# Nanobody edits against a DUF4468 domain-containing protein

The target was a DUF4468 domain-containing protein from Prevotellaceae.

Target sequence: MKRILFLLSFALMGVLNMAAQGRVQGSFAPLKGESRVNFDMVFMNIHGMSEADFSTYETDWQKDKPEVVGIFTNDANRTLGDGLTIGHFPDAPYTLKVVVNSVSTKGDYLCDVLLLDAQQHEIARIDALKTRGGVWGTKLNLIKQGAESAGKACGKALKAALKKVGK

Starting nanobody: EVQLVESGGGLVQPGGSLTLSCAASGSTDNISSMAWYRQAPGKKRELVAGITRTGPIGYMDSVKGRFTISRDNAKNSVYLQMNSLRAEDTAVYYCAAMEFEGYDREIYWGQGTLVTVSS

Backbone model:
């Protein structure tokens, strides 16, 4: 009796956590008419630190950050496929903003993906994309490997959200 | 369900060069990072160099400046150019590939190719 109740409680907590991952709020419908979306990526926490503190701790971070962003967008675009390109398009009417809530010491990412209009108002989001980091190299190498995984997850989630809108 | 096949190993004199190749086959669409590892007799397998689909190359300190990792995504292949070879580079070299699916990660290994650096 006690073992069964404990296992059901643990399983319910696991199910609730999985159900929240990738949850779409609002509508990505505005992107259906677009070929390009502007991109922004902000890091709220890296290895338990603010980005500013992490930059002091890891002096190569600011040099490597553009490459991390590039890895993310490349894998997101490759996974998203034809029709919509995520990139540096400051004149595009919409911005896809990735909020990296945390990057673990192993390069695991926890991200929210926001769709912003031209006035920077949030019109849609995808919550709690959680992805596993890399296996080798320095702290920065693990963050870069994590960006591949997180970019793929972002592209998959956005593709699925756009599919739901069109039907 | 990815298979990795290494080639290009062999016997070489100190100071010589070799190029290792690794071809991936099977369900390769989801391969992200690839790497070369090596294992000398009596030692643990260690990372030599790694590469993302588009991204940075990382190297172990003892091979920096001598080894170059490269990748041909169209051929699903990774290469290791080894220059200025030394006796301590003698090892079995293994290709590895990473595949991500959500939070899951799978690592595939080749069977290895022997590099012997000897006079």
């Amino acid at each position: 009796m006690k073992r069964i109740l404990f296992l059901l409680s643990f399983a319910l907590m696991g199910v609730l956590n999985m159900a929240a991952q990738g949850r779409v709020q609002g509508s990505f419908a505005p992107l259906k008419g677009e070929s390009r979306v502007n991109f922004d990526m902000v890091f709220m926490n890296i290895h338990g630190m603010s980005e500013a503190d992490f930059s002091t701790y890891e002096t190569d971070w600011q040099k490597d950050k553009p490459e991390v962003v590039g890895i993310f967008t490349n894998d997101a675009n490759r996974t998203l496929g034809d029709g919509l390109t995520i990139g540096h398009f400051p004149d595009a009417p919409y911005t896809l903003k990735v909020v990296v809530n945390s990057v673990s010491t192993k390069g695991d990412y926890l991200c929210d993906v926001l769709l912003l209009d031209a006035q920077q108002h949030e019109i849609a989001r995808i919550d709690a994309l959680k992805t596993r980091g890399g296996v080798w190299g320095t702290k920065l190498n693990l963050i870069k490997q994590g960006a591949e995984s997180a970019g793929k997850a972002c592209g998959k989630a956005l593709k699925a959200a756009l599919k739901k809108v069109g039907k | 369900e990815v298979q990795l096949v290494e080639s290009g190993g062999g016997l070489v004199q100190p100071g010589g060069s070799l190029t290792l190749s690794c071809a991936a086959s099977g369900s390769t669409d989801n391969i992200s990072s690839m790497a070369w590892y090596r294992q000398a007799p009596g030692k643990k397998r260690e990372l030599v160099a790694g590469i993302t689909r588009t991204g940075p190359i990382g190297y172990m300190d003892s091979v920096k400046g001598r080894f170059t990792i490269s990748r041909d995504n169209a051929k699903n292949s990774v290469y290791l150019q080894m220059n200025s070879l030394r006796a301590e580079d003698t090892a079995v070299y293994y290709c590895a590939a990473m595949e991500f699916e959500g939070y899951d990660r799978e690592i595939y290994w080749g069977q290895g190719t022997l590099v012997t650096v000897s006079s």

Every structure and binding outcome here came from computation rather than experiment.

## Trial 1: T52H and R53D

In the binder's CDR2, T52 lay against target E148, while R53 hydrogen-bonded to E148 through its backbone and touched the like-charged target R78. Together, T52H and R53D made the binder less potent in prediction than the starting sequence, which remained the working design. The variant had no reliable pose. Aspartate may have been repelled by E148, but neither edit was isolated.

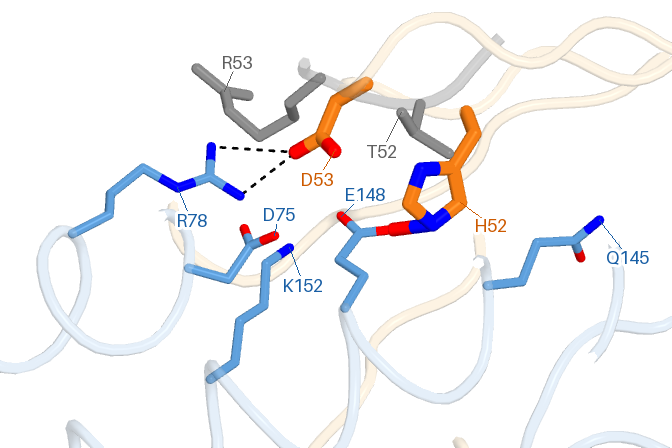
Binder edits T52H and R53D near target D75, R78 and E148, with old side chains gray, new ones orange and target residues blue. These views use one predicted model apiece and draw its polar contacts as dashes; the text counts only contacts that most of the models share.

## Trial 2: T54G

This edit removed a CDR2 side chain that rested on target N74. The variant was predicted to bind worse than the working design and was dropped. Its placement was uncertain, though CDR2, with the contacts it then had, may have depended on that threonine for support.

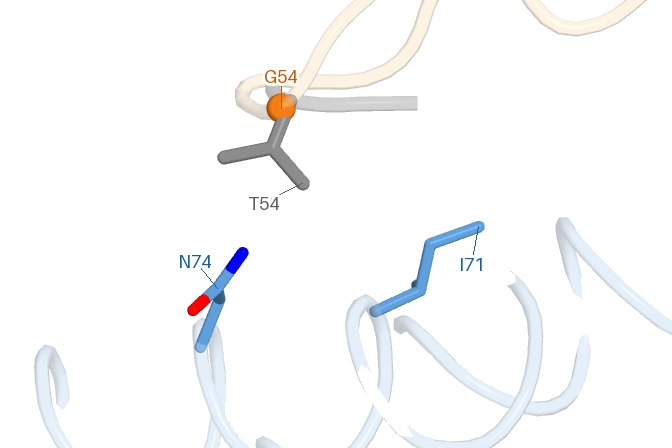
Binder edit T54G beside target I71 and N74.

## Trial 3: G102L

G102, in CDR3, only grazed target T131, R132 and S149. With leucine there, the modelled grip loosened, so glycine stayed. No dependable pose emerged. Leucine may have lacked room or disfavored a backbone shape that glycine allowed.

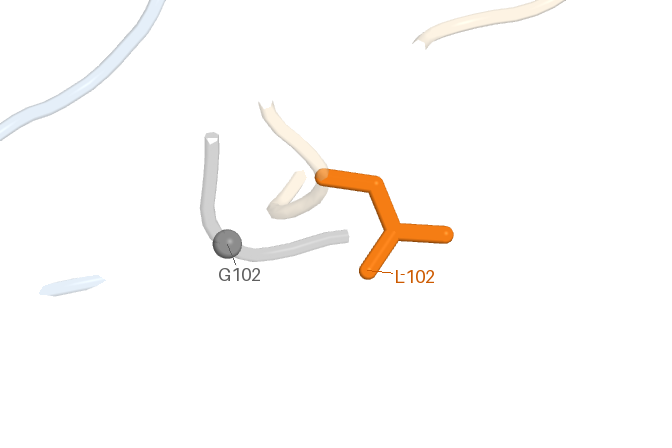
Binder edit G102L laid onto the earlier design's pose, with no target residue near enough to draw.

## Trial 4: S32K

S32, in CDR1, made faint contact with target E148. Lysine lowered the predicted binding potency relative to the working design and was not kept. The complex could not be modelled with confidence, so contacts gave no explanation. A nearby glutamate was apparently not enough to reward a long, positive side chain.

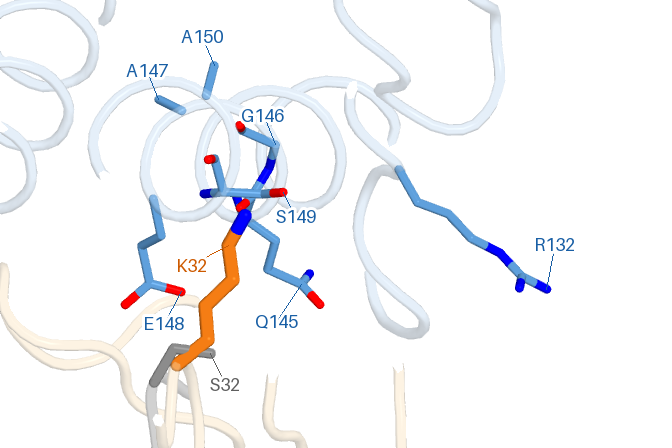
Binder edit S32K laid onto the earlier design's pose, near target R132, Q145, E148 and S149.

## Trial 5: S33T and T54G

S33 in CDR1 hydrogen-bonded to target E148, and T54 in CDR2 touched target N74. The double variant came out as a poorer predicted binder, leaving the working design unchanged. Its pose was unresolved. Because T54G had already lost alone, the effect of S33T could not be read from this pair.

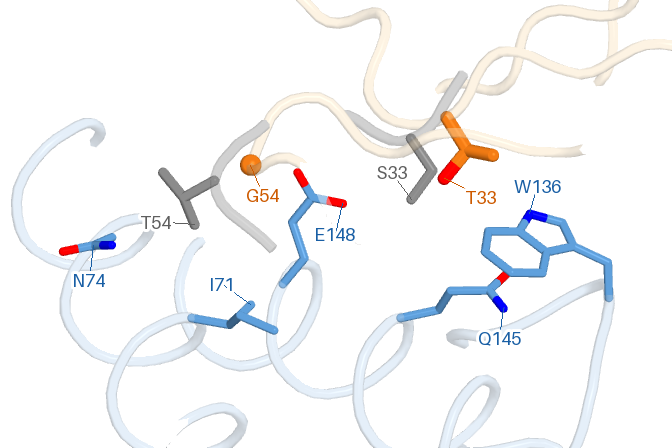
Binder edits S33T and T54G with target N74, W136 and E148.

## Trial 6: T52S

This edit took a methyl group from the CDR2 threonine that leaned on target E148. The computed grip slackened, and threonine was retained. No trustworthy pose was available, but the loss suggested that a hydroxyl needed some accompanying bulk at this position.

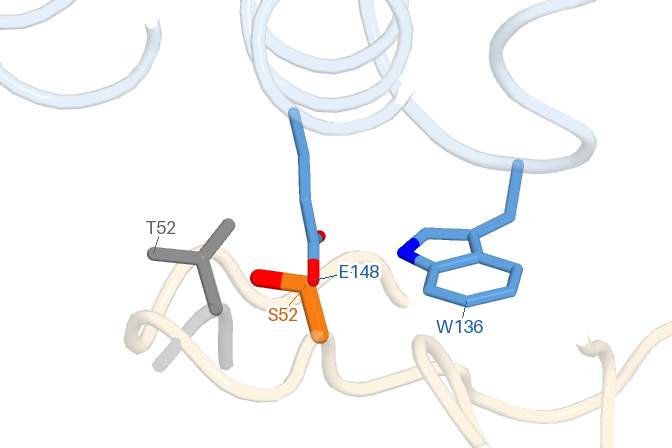
Binder edit T52S near target W136 and E148.

## Trial 7: G58N

G58, in CDR2, had no consistent contact with the target. Asparagine raised the predicted binding potency, and the variant became the working design.

N58 lay against target W136, in a loop, and N141, in a helix. Elsewhere, binder N30 and T54 gained packing against target K152 and I71, respectively, and binder S33 gained a backbone hydrogen bond to target E148. A modest polar side chain probably helped by covering surface that glycine could not reach.

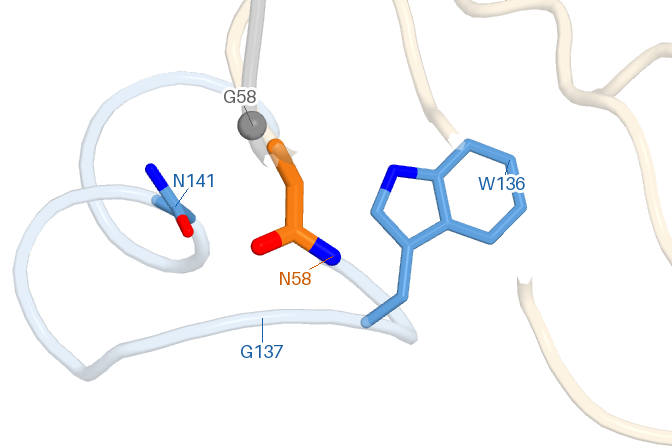
Binder edit G58N with target W136, G137 and N141.

## Trial 8: P56I and F100I

P56 in CDR2 made no lasting target contact. F100 in CDR3 touched target S149 and formed a backbone hydrogen bond to target K152. The double variant was predicted to bind better than the working design, and both edits were carried forward.

I56 nestled against the target's helical residues I71, K144 and Q145, while I100 met target R132 and kept the K152 bond. Binder T52 and T54 gained hydrogen bonds to target E148, although CDR1 lost contacts, including the backbone bond from D29 to target R78. Isoleucine plausibly suited I71 and the carbon stems of the long polar side chains, but neither edit could be credited alone.

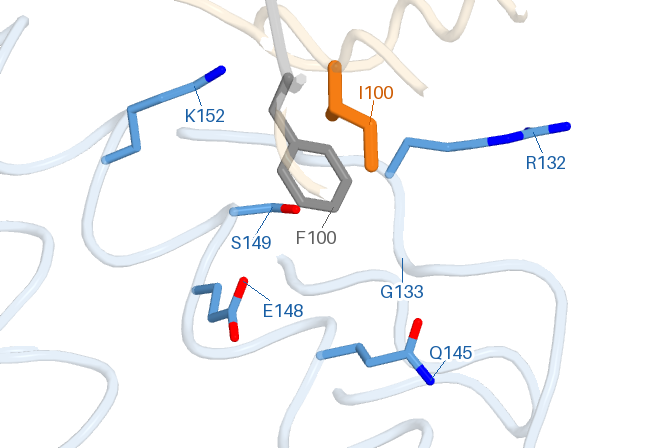
Binder edit F100I among target R132, G133, S149 and K152.

## Trial 9: G50Y and R53H

In CDR2, G50 skimmed target W136, while R53 now formed a salt bridge with target D75 and lay against target R78. The pair loosened the modelled grip greatly and was discarded.

Y50 contacted target W136 and G137 and hydrogen-bonded to target N141, but binder N58 lost its hold on W136 and G137. H53 scarcely reached the target, and binder I100 lost its bond to target K152. Tyrosine may have displaced N58, the missing salt bridge may have mattered, or both.

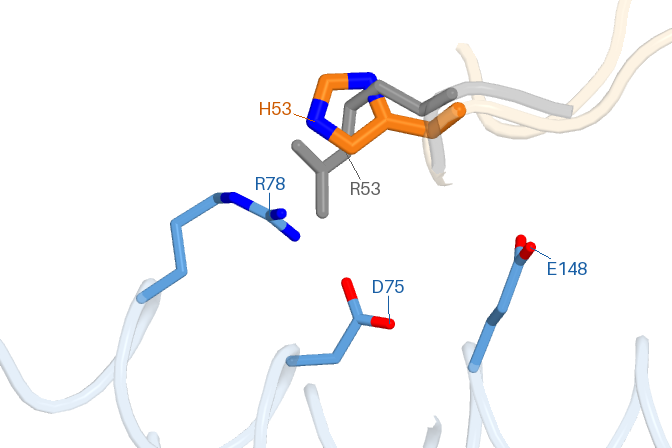
Binder edit R53H near target D75, R78 and E148, with the old binder laid onto the new pose.

## Trial 10: S33T

In the working design, CDR1 residue S33 only brushed target W136. Threonine made the binder far less potent in prediction, so serine stayed. T33 pressed against W136, a gain in contact that did not explain so large a loss. A branched side chain may simply have fitted poorly beside the ring.

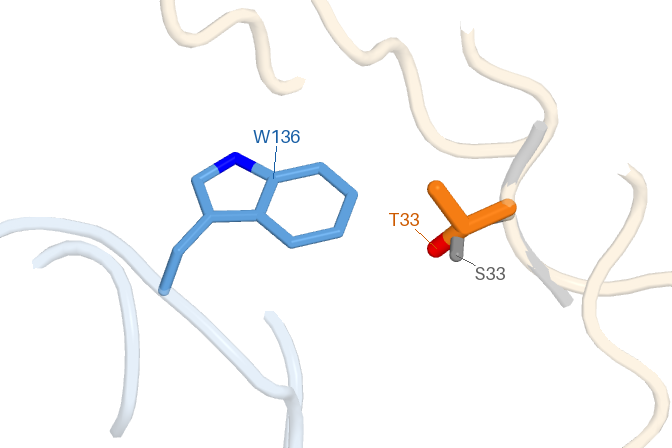
Binder edit S33T beside target W136.

## Trial 11: T52Y

By now, T52 in CDR2 touched target W136, Q145 and E148 and hydrogen-bonded to E148. The tyrosine variant was expected to bind about as well as the working design, which was left unchanged.

Y52 lay against target G134, W136 and Q145 and hydrogen-bonded to the target backbone at V135 and W136. Binder R53 switched its salt bridge from target D75 to E148, binder T54 moved its hydrogen bond from E148 to Q145, and binder I56 left target I71. The gains and losses appeared to cancel.

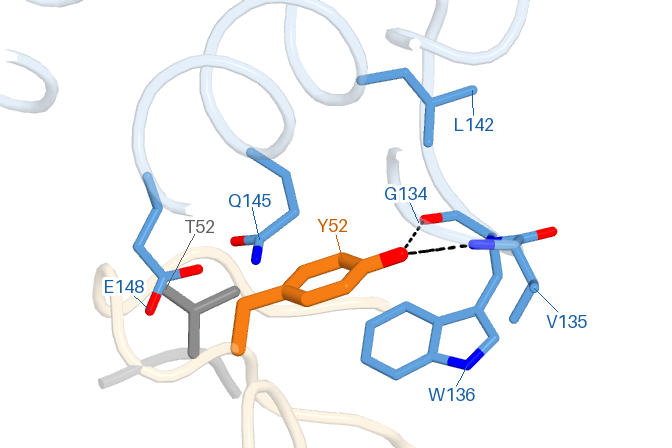
Binder edit T52Y with target G134, V135, W136, Q145 and E148.

## Trial 12: T52V

Valine kept the shape of this CDR2 threonine but replaced the hydroxyl that bonded to target E148 with a methyl. The predicted grip weakened sharply, and T52 stayed.

V52 touched only target Q145. Binder T54 lost its contacts with E148, and binder R53 lost its salt bridge to target D75. Taken with the serine and tyrosine results, this suggested that position 52 needed both packing bulk and a hydroxyl.

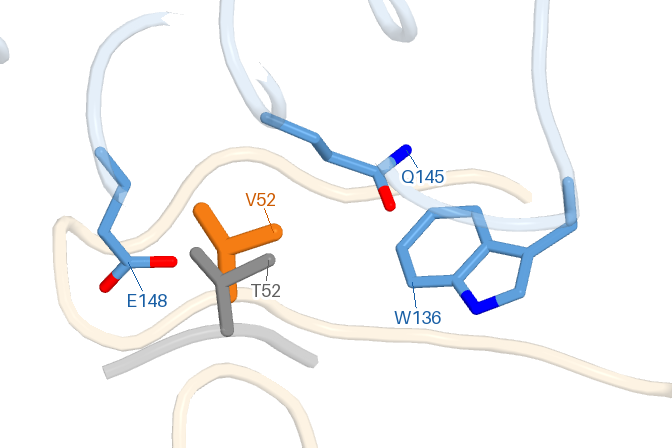
Binder edit T52V near target W136, Q145 and E148.

## Trial 13: S32F

S32 in CDR1 was only just within reach of target E148. Phenylalanine increased the computed binding potency and entered the working design.

F32 spread across the target helix at Q145, E148 and S149. Binder I100 gained contact with target G133, while binder T52 stopped packing against E148. A flat, uncharged ring probably covered this surface better than either small serine or flexible, charged lysine.

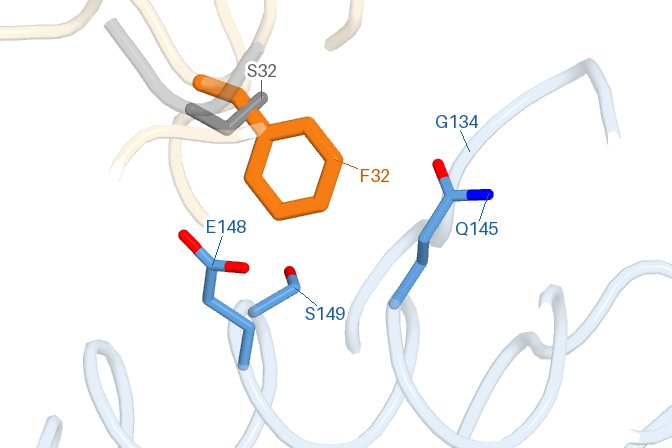
Binder edit S32F with target G134, Q145, E148 and S149.

## Trial 14: G50A

This edit added a methyl to the CDR2 glycine that lightly touched target W136. The variant was modelled as binding worse than the working design and was set aside.

A50 met W136, as did binder S33, A35 and Y37. However, backbone hydrogen bonds were lost from binder R53 to target E148 and from binder I100 to target K152. As in the variant containing G50Y, filling this space may have shifted the binder at the expense of other contacts.

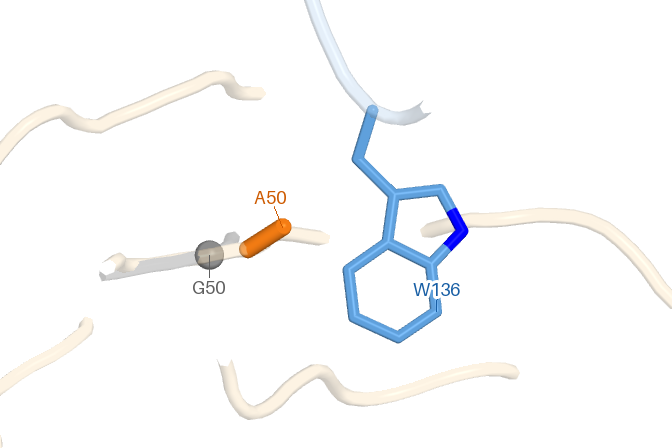
Binder edit G50A beside target W136.

## Trial 15: T54G

T54 in CDR2 now rested on target E148 and hydrogen-bonded to it through both side chain and backbone. With glycine, the predicted grip tightened, and the variant became the working design.

G54 kept the backbone bond to E148, and binder Y103 gained one to target R132. Binder R53 no longer packed against target R78, and binder I100 lost its bond to target K152. These contacts did not clearly explain why an edit that lost in trial 2 won here. With I56 and N58 supporting CDR2, the threonine may have become dispensable, letting glycine relax the loop.

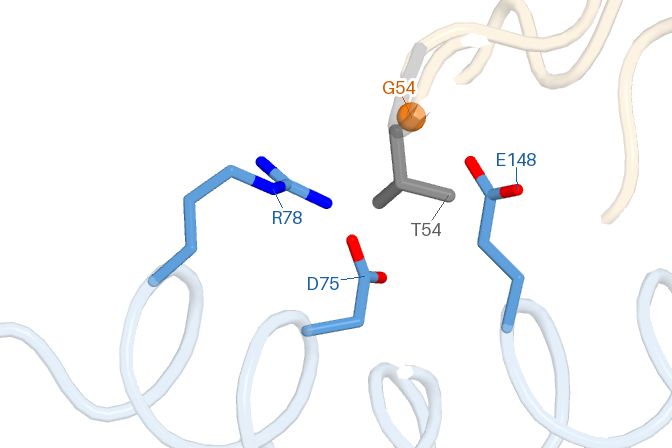
Binder edit T54G near target D75, R78 and E148.

## The resulting design

The best design of the series carried S32F, T54G, P56I, G58N and F100I. It ranked far above the start in predicted binding, with a confidently modelled interface.

Its sequence: EVQLVESGGGLVQPGGSLTLSCAASGSTDNIFSMAWYRQAPGKKRELVAGITRGGIINYMDSVKGRFTISRDNAKNSVYLQMNSLRAEDTAVYYCAAMEIEGYDREIYWGQGTLVTVSS

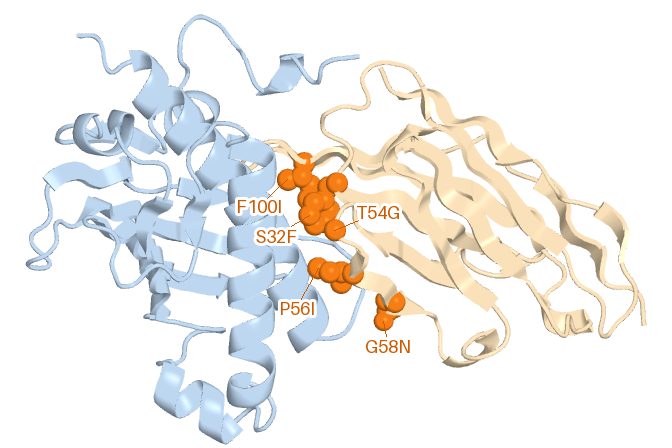
The whole final complex, with the target pale blue, the binder pale orange and side chains that differ from the start as orange spheres.

## What this target wants from a binder

The predictions favored uncharged packing against the target helix around Q145 and E148, together with hydrogen bonds to E148. On the binder, that meant an aromatic ring at 32, a hydroxyl with some bulk at 52 (threonine, or about equally tyrosine), and backbone bonds from R53 and G54. Isoleucines at 56 and 100 were favored as a pair.

Along the target loop from R132 to G137, the favored design placed a small amide at binder position 58, hydrophobic side chains at L47, M98 and I100, and hydrogen bonds from G102, Y103 and R105. Binder N30 hydrogen-bonded to target K152, and binder E101 and E106 formed salt bridges with target K156 and R3. Of these binder positions, only 58, 100 and 102 were varied.

The predictions disfavored added bulk at binder 33 and 50, even when it increased contact with target W136. They also went against lysine at 32, serine or valine at 52, leucine at 102, and both paired edits that replaced R53. Glycine at 54 was favored only in the design that already carried the other retained edits.